Side-chain recognition between a nanobody and a bacterial PhoU domain-containing protein

The target, a bacterial PhoU domain-containing protein: MYHLLNELFEGVYQGLEMAVCAVRENNQTVAQEVVAMKEEVNRRTQAELERQSHSLAQGDGARLDVLNAEFELTDKLKRIYSLSKRIAKYWL

The starting nanobody, numbered sequentially along its chain: EVQLVESGGGLVQAGGSLGLSCSASGLPFSLLTMGWYRQAPGKQREFVARITLLGRTNYADTVKGRFTISRDNAKNTVYLQMNSLKPEDTAVYYCSSTTFAGREYWGQGTLVTVSS

Computed backbone of the complex, before any changes:
């Protein structure tokens, strides 16, 4: 269930921390790594949303509150990456 | 530039142990996923072990219970402890580093030979 979401979380966390590192150390190489994460973040976000949509379609009402939390978490993680990318792009 | 340098390879008898280390530079080490791969003569490079920036580990089934990956962020170093070695563990062991961007960085490799 959570392997895709855990990997997305770790990737977004990495992106945020690297964006902070790029600013703190004035490091363009690290900033380039953050920007380069865009395609993988988009791919993993889409894959996770498709998994969540499939789970909802199976009619498991006993897990609806978990699915809603997972959807919101996925959305928030994508937004965090987007901000991390904007920070990194400023340094480029 | 990202640089990965392995050390610790050598000749060891079956049943023995060997520790590998890999020093990394060029990117913030504490934020990298670090890993070990190996390549035996005539075979494809295969996954051995991985440790993420948050400390999650994964192992190939062939090494579970015998190999342990760890990291020391203060020393910018990742380790592979190999116990109960078998002749089929003979390979060049490569340190790897990845980010979520999908780029893979590789060291030059260190040879491990396990004799019977």

All structures and outcomes below were computed by a predictive model, and none was confirmed by experiment.

1. With aspartate in place of Leu54, in the nanobody's CDR2, predicted affinity was far lower. The leucine had rested against target residues Phe9, Glu10 and Tyr13, whereas the variant could not be placed on the target with confidence. A carboxylate probably suited neither the aromatic rings nor the like charge of Glu10. The starting design remained the template, the best design so far and the basis for the next step.

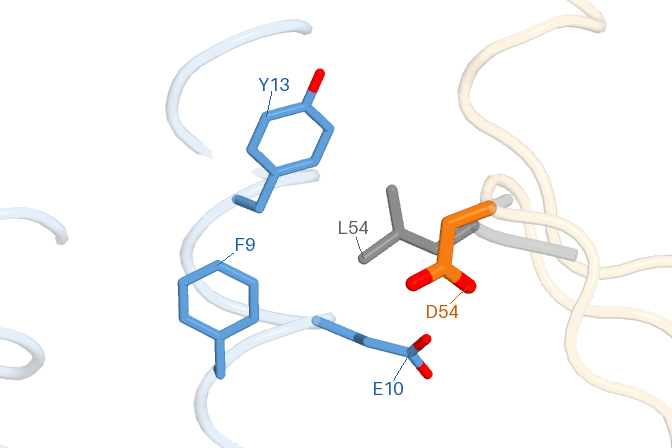
Aspartate (orange) in place of Leu54 (gray), overlaid on the template's pose, with target Phe9, Glu10 and Tyr13 (blue). In every panel, a dashed line is a polar contact in that particular model; only those that persist from model to model count as bonds in the text.

2. Leucine in place of Pro28, histidine in place of Leu32 and tyrosine in place of Thr52 greatly reduced predicted binding. In CDR1, Pro28 had lain against target Cys21 and Val30, and Leu32 had grazed Gln14 and Met18. In CDR2, Thr52 had hydrogen-bonded to target Glu10. No reliable pose emerged with the three larger side chains, and the loss could not be assigned to any one of them.

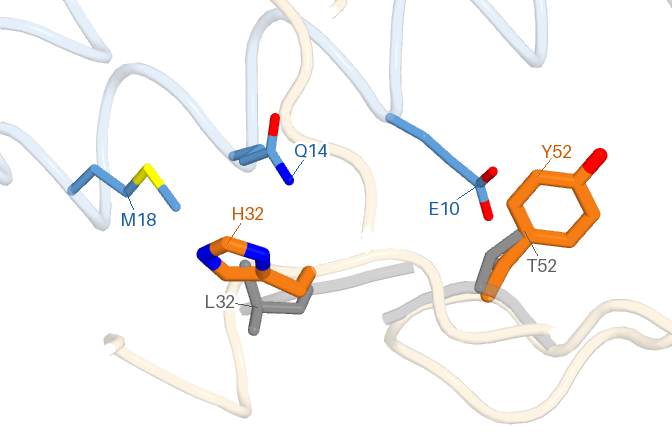
Tyrosine in place of Thr52 and histidine in place of Leu32, overlaid on the template's pose, with target Glu10, Gln14 and Met18.

3. Histidine in place of Leu53 scored below the template. It kept the leucine's contacts with target Tyr13 and Gln14 and added a hydrogen bond to the backbone of Glu10, but the neighbouring binder residue Thr52 lost both its hydrogen bond and its packing with that glutamate. The new polar contact apparently did not repay the disturbance to CDR2.

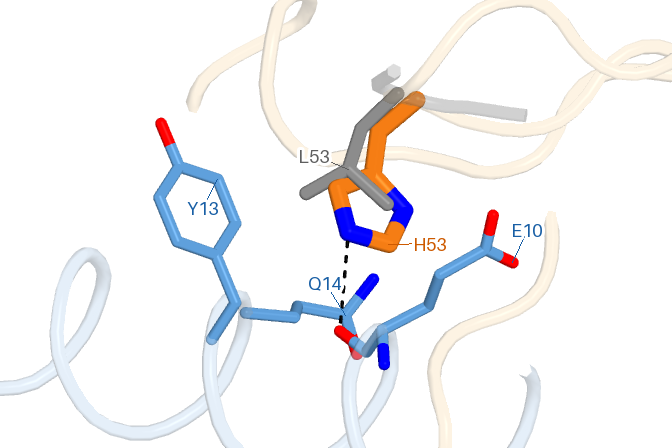
Histidine in place of Leu53, with target Glu10, Tyr13 and Gln14.

4. A step combining proline in place of Thr33, lysine in place of Phe100 and lysine in place of Arg103 lowered predicted affinity. In CDR3, Phe100 had nestled among target Leu8, Gly11, Met37, Glu40, Val41 and Arg44, while Arg103 had formed a salt bridge with Glu33. The variant adopted a different pose, with Lys100 against target Glu17 and Lys103 paired with Glu10; residue 33 of the binder still only skimmed Gln14. Loss of the aromatic anchor was a plausible cause, though it was not tested alone.

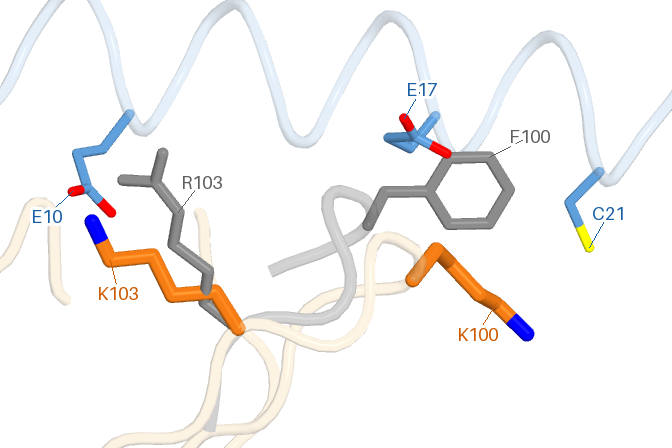
Lysines in place of Phe100 and Arg103, with the template overlaid on the new pose beside target Glu10, Glu17 and Cys21.

5. Arginine in place of Pro28 scored far below the template. The compact proline ring had met a nonpolar patch formed by target Cys21 and Val30, and the variant had no dependable pose. A long, charged side chain was probably a poor match for that patch, and CDR1 may also have missed proline's restraint on its backbone.

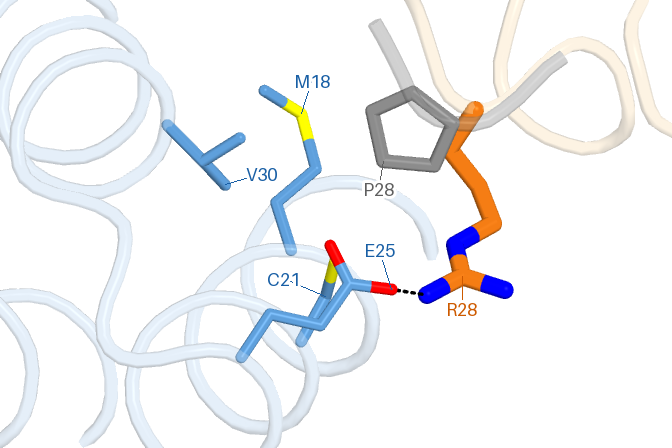
Arginine in place of Pro28, with target Met18, Cys21, Glu25 and Val30.

6. With lysine in place of Ala101, predicted binding was sharply reduced. The alanine's methyl group had fitted against target Ala36 and Met37, directly beside the binder's Phe100. The variant could not be positioned reliably, which suggested that this part of CDR3 had little room for a long, charged residue.

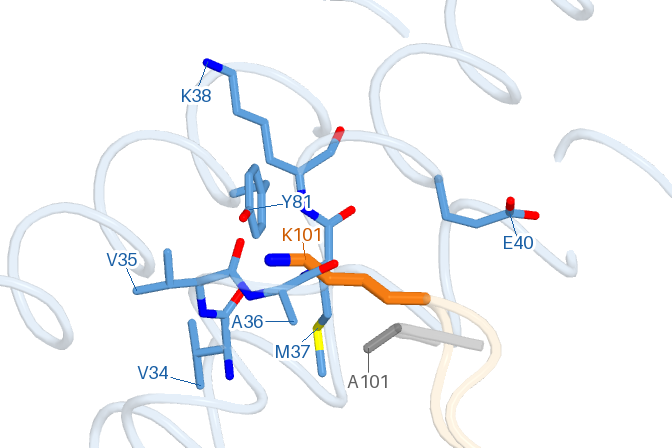
Lysine in place of Ala101, overlaid on the template's pose, with target residues including Ala36, Met37, Lys38 and Glu40.

7. Glutamine in place of Arg56 left predicted binding essentially unchanged. This CDR2 position gave up its salt bridge and packing with target Glu10 for a hydrogen bond to Asn6, and binder Thr99 gained contact with target Glu33. The salt bridge thus seemed replaceable, but the template kept its arginine.

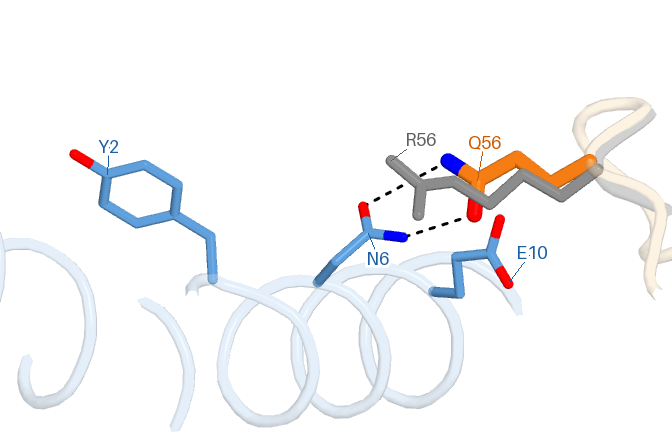
Glutamine in place of Arg56, with target Tyr2, Asn6 and Glu10.

8. Isoleucine in place of Pro28 gave a much lower predicted affinity. It still touched target Cys21 but no longer Val30, and binder Tyr105 lost its hydrogen bond to target Glu33. Since a nonpolar replacement had fared badly, as had the charged one, proline's particular shape or rigidity appeared to matter beyond its hydrophobicity.

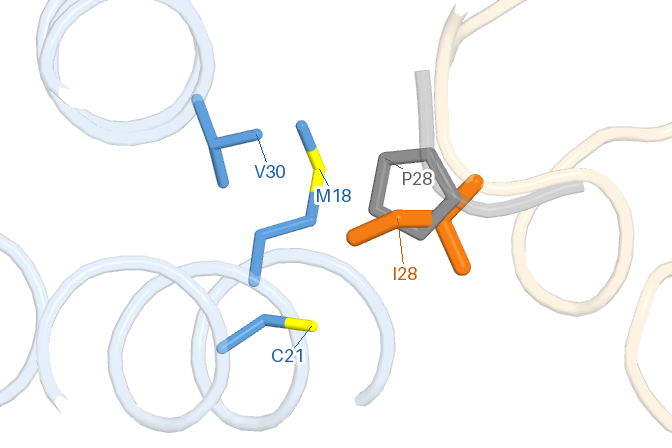
Isoleucine in place of Pro28, with target Met18, Cys21 and Val30.

9. Asparagine in place of Thr33, serine in place of Thr98 and serine in place of Ala101 improved predicted binding. Binder positions 33 and 98 only brushed target Gln14, both before and after. Ser101 preserved the alanine's fit against target Ala36 and Met37 and added a hydrogen bond to Glu33. A small hydroxyl group within reach of a carboxylate offered a reasonable explanation, although this step did not separate the mutations. All three were carried into the new template.

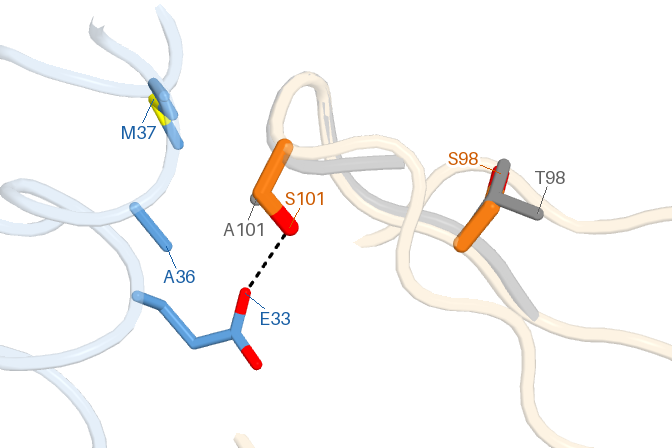
Serines in place of Ala101 and Thr98, with target Glu33, Ala36 and Met37.

10. A variant with serine in place of Arg56, isoleucine in place of Ser98 and proline in place of Phe100 scored below the new template. Ser56 hydrogen-bonded to target Glu10, and Ile98 made no lasting contact. Pro100 touched target Gln14, Met18 and Met37, giving up most of the phenylalanine's pocket and its backbone hydrogen bond to Gln14. Binder Ser101 gained a backbone hydrogen bond to target Glu33 but left Met37. The vacated pocket was the likeliest of several possible causes.

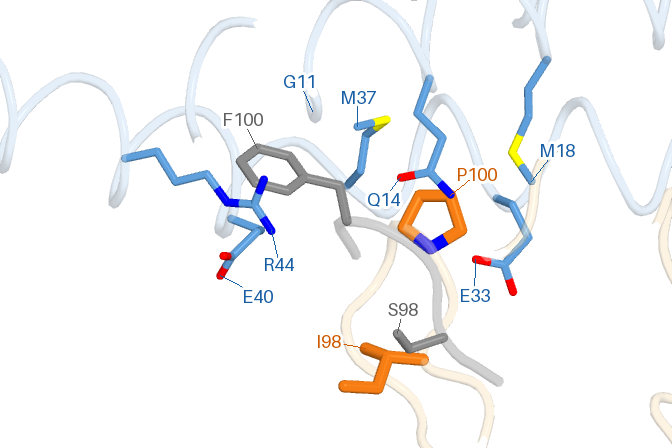
Proline in place of Phe100 and isoleucine in place of Ser98, with target residues including Gln14, Met18 and Met37.

11. With tyrosine in place of Leu32, predicted affinity was higher. The leucine had scarcely reached target Gln14 and Met18, whereas the tyrosine settled against Met18, a favourable pairing of an aromatic ring with a polarizable, sulfur-containing side chain. Binder Leu31 also gained contact with target Cys21, and Arg103 with Glu33, although Tyr105 lost its hydrogen bond to that glutamate. Closer CDR1 packing probably accounted for the gain, and this variant became the template.

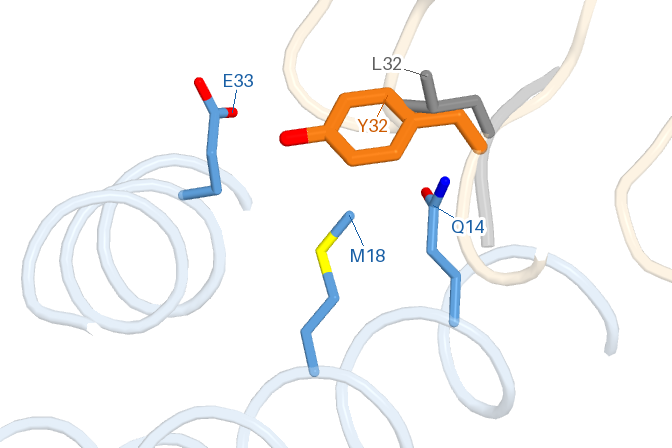
Tyrosine in place of Leu32, with target Gln14, Met18 and Glu33.

12. Tyrosine in place of Ser101 reduced predicted binding. The ring left the serine's site beside target Glu33 and Ala36 and lay among Gly11, Met37, Glu40, Val41 and Arg44, which lined the pocket used by binder Phe100. Binder Thr99 lost its hold on target Glu33, while Tyr32 exchanged its Met18 packing for a hydrogen bond to Glu33. The loops seemed to accommodate the bulk only by rearranging at a cost.

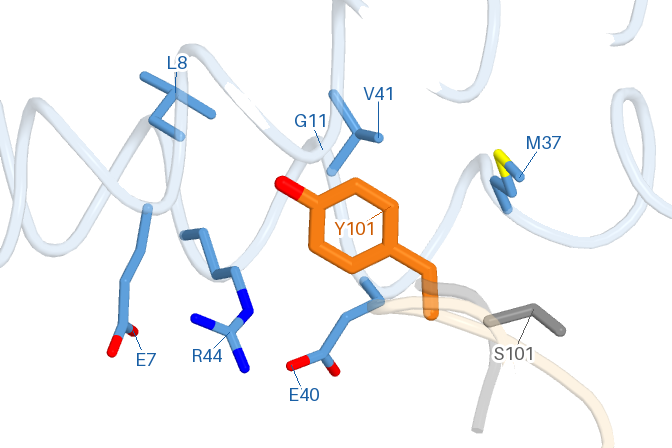
Tyrosine in place of Ser101, with target residues including Gly11, Met37, Glu40, Val41 and Arg44.

13. Leucine in place of Tyr32, serine in place of Thr52 and threonine in place of Ser101 together lowered predicted affinity. Leu32 again made only glancing contact with target Met18. Ser52 kept the hydrogen bond to target Glu10 without the packing, and Thr101 touched Glu33, Ala36 and Met37 without the hydrogen bond. Reversing step 11 probably contributed, while the effects of removing a methyl group at 52 and adding one at 101 remained unresolved.

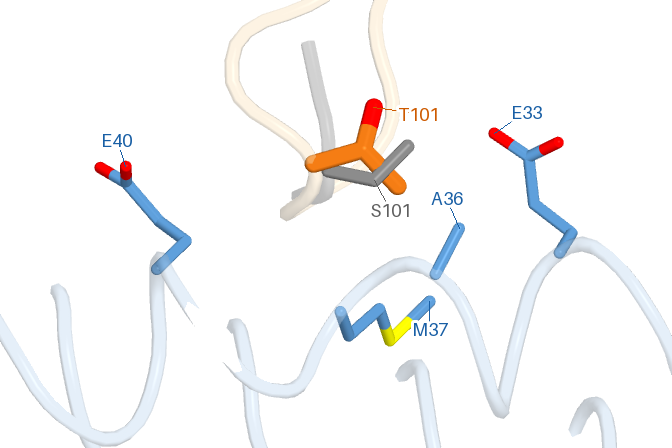
Threonine in place of Ser101, with target Glu33, Ala36, Met37 and Glu40.

14. The combination of lysine in place of Leu54, tyrosine in place of Asn58 and tyrosine in place of Ser101 scored far below the template. Lys54 retained target Tyr13 but lost Phe9 and Glu10, and binder position 58 had no stable contact in either form. Tyr101 again entered the Phe100 pocket, now with a hydrogen bond to the backbone of target Glu7, and binder Tyr32 again left Met18. The drop exceeded that of step 12, possibly because CDR2 packing had also eroded.

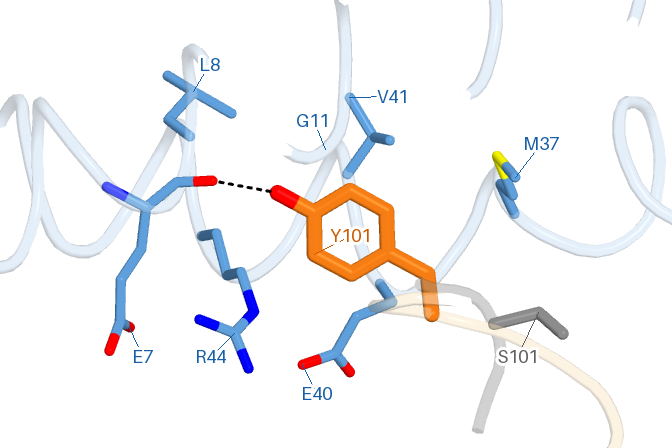
Tyrosine in place of Ser101, with target residues including Glu7, Gly11, Met37 and Arg44.

15. With leucine in place of Tyr32, threonine in place of Ser98 and alanine in place of Ser101, predicted binding was greatly reduced. These mutations restored the starting sequence except for Asn33. Position 32 loosened against target Met18, position 101 lost its hydrogen bond to Glu33, and binder Leu31 withdrew from Cys21. Binder Tyr105 regained its hydrogen bond to target Glu33, but neither that bond nor the retained Asn33 appeared sufficient to preserve the earlier gains.

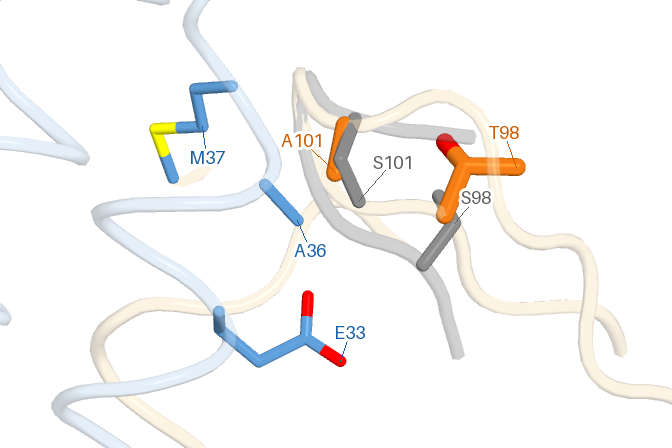
Alanine in place of Ser101 and threonine in place of Ser98, with target Glu33, Ala36 and Met37.

16. Histidine in place of Arg56 scored about level with the template. It stayed against target Glu10, with a hydrogen bond replacing the salt bridge. As with glutamine, a polar partner seemed to serve as well as a full positive charge. The mutation was not carried forward.

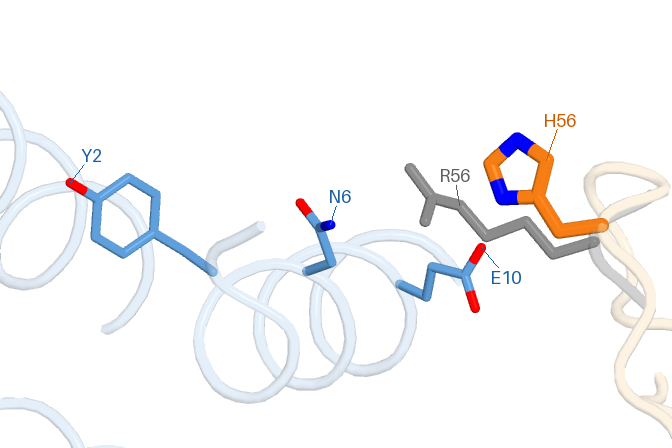
Histidine in place of Arg56, with target Tyr2, Asn6 and Glu10.

17. Leucine in place of Tyr105 made no appreciable difference to predicted affinity. In this template the CDR3 tyrosine only skirted target Thr29 and Glu33, and the leucine made no persistent contact, while binder Thr99 gained packing with target Gln14. Position 105 appeared peripheral, and the template was retained.

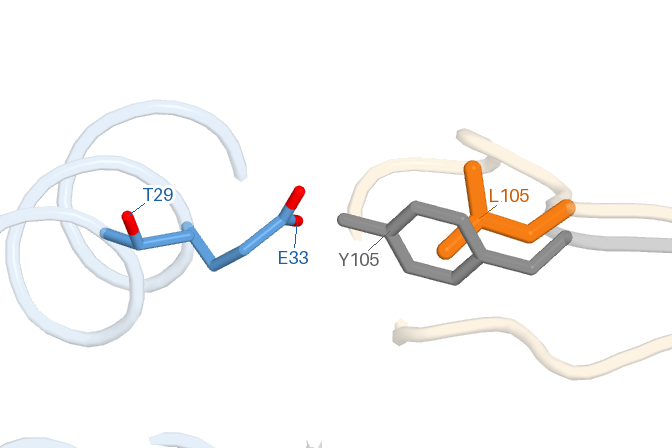
Leucine in place of Tyr105, with target Thr29 and Glu33.

18. With serine in place of Tyr105, predicted binding was again about the same, and the tyrosine was kept. The serine did not engage the target consistently. Binder Ser101 lost its hydrogen bond to target Glu33 without evident penalty, a reason for caution in crediting the gain of step 9 to that bond alone.

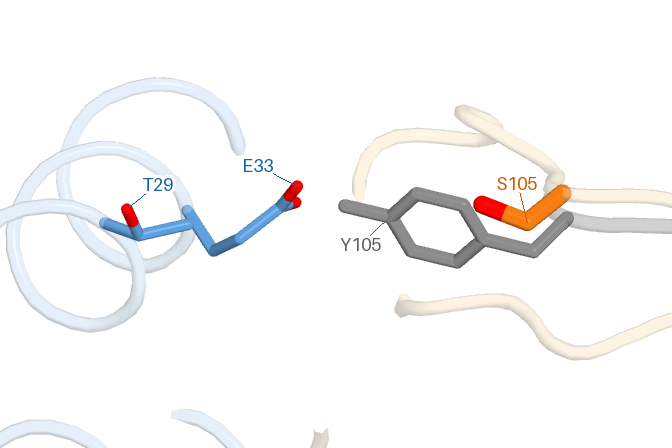
Serine in place of Tyr105, with target Thr29 and Glu33.

19. Serine in place of Pro28, isoleucine in place of Arg50 and tyrosine in place of Phe100 gave a far lower predicted affinity. Arg50 had made no regular contact with the target, but Pro28 had covered Cys21 and Val30, and Phe100 had filled its pocket. The variant yielded no trustworthy pose. Given steps 5 and 8, losing the proline could have sufficed, so the pocket's tolerance of tyrosine remained unknown.

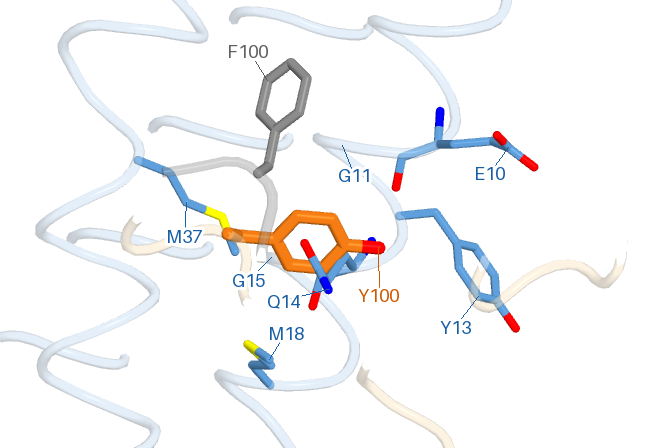
Tyrosine in place of Phe100, overlaid on the template's pose, with target residues including Gly11, Gln14, Met18 and Met37.

The best design overall was the template formed in step 11: EVQLVESGGGLVQAGGSLGLSCSASGLPFSLYNMGWYRQAPGKQREFVARITLLGRTNYADTVKGRFTISRDNAKNTVYLQMNSLKPEDTAVYYCSSSTFSGREYWGQGTLVTVSS

It carried asparagine in place of Thr33, tyrosine in place of Leu32, and serines in place of Thr98 and Ala101. Its predicted affinity was far higher than that of the starting nanobody, and its interface was modelled with confidence.

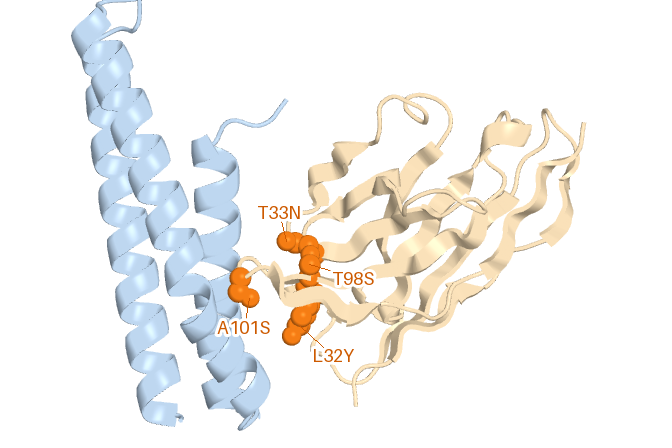
The final complex, with the target in pale blue, the binder in pale orange and the side chains that differ from the start as orange spheres.

Taken together, the predictions favoured close nonpolar packing from all three loops against the target's helices. In CDR1 this meant proline at 28 against target Cys21 and Val30, and an aromatic ring at 32 against Met18, alongside the untested Leu31. In CDR2 it meant leucines at 53 and 54 around target Tyr13. In CDR3 it meant phenylalanine at 100, in the pocket around target Gly11, Met37 and Val41, followed by a small residue at 101, serine in the best design. The evidence for Phe100 and for serine over alanine came only from combined mutations.

Polar groups served the target's glutamates, with binder Thr52 and Arg56 meeting Glu10, and Thr99, Ser101 and Arg103 meeting Glu33. Position 56 accepted other polar side chains, and 105 tolerated both leucine and serine. The predictions disfavoured replacing Pro28, putting histidine at 53 or a charge at 54, and adding bulk at 101, even where the change created a new hydrogen bond.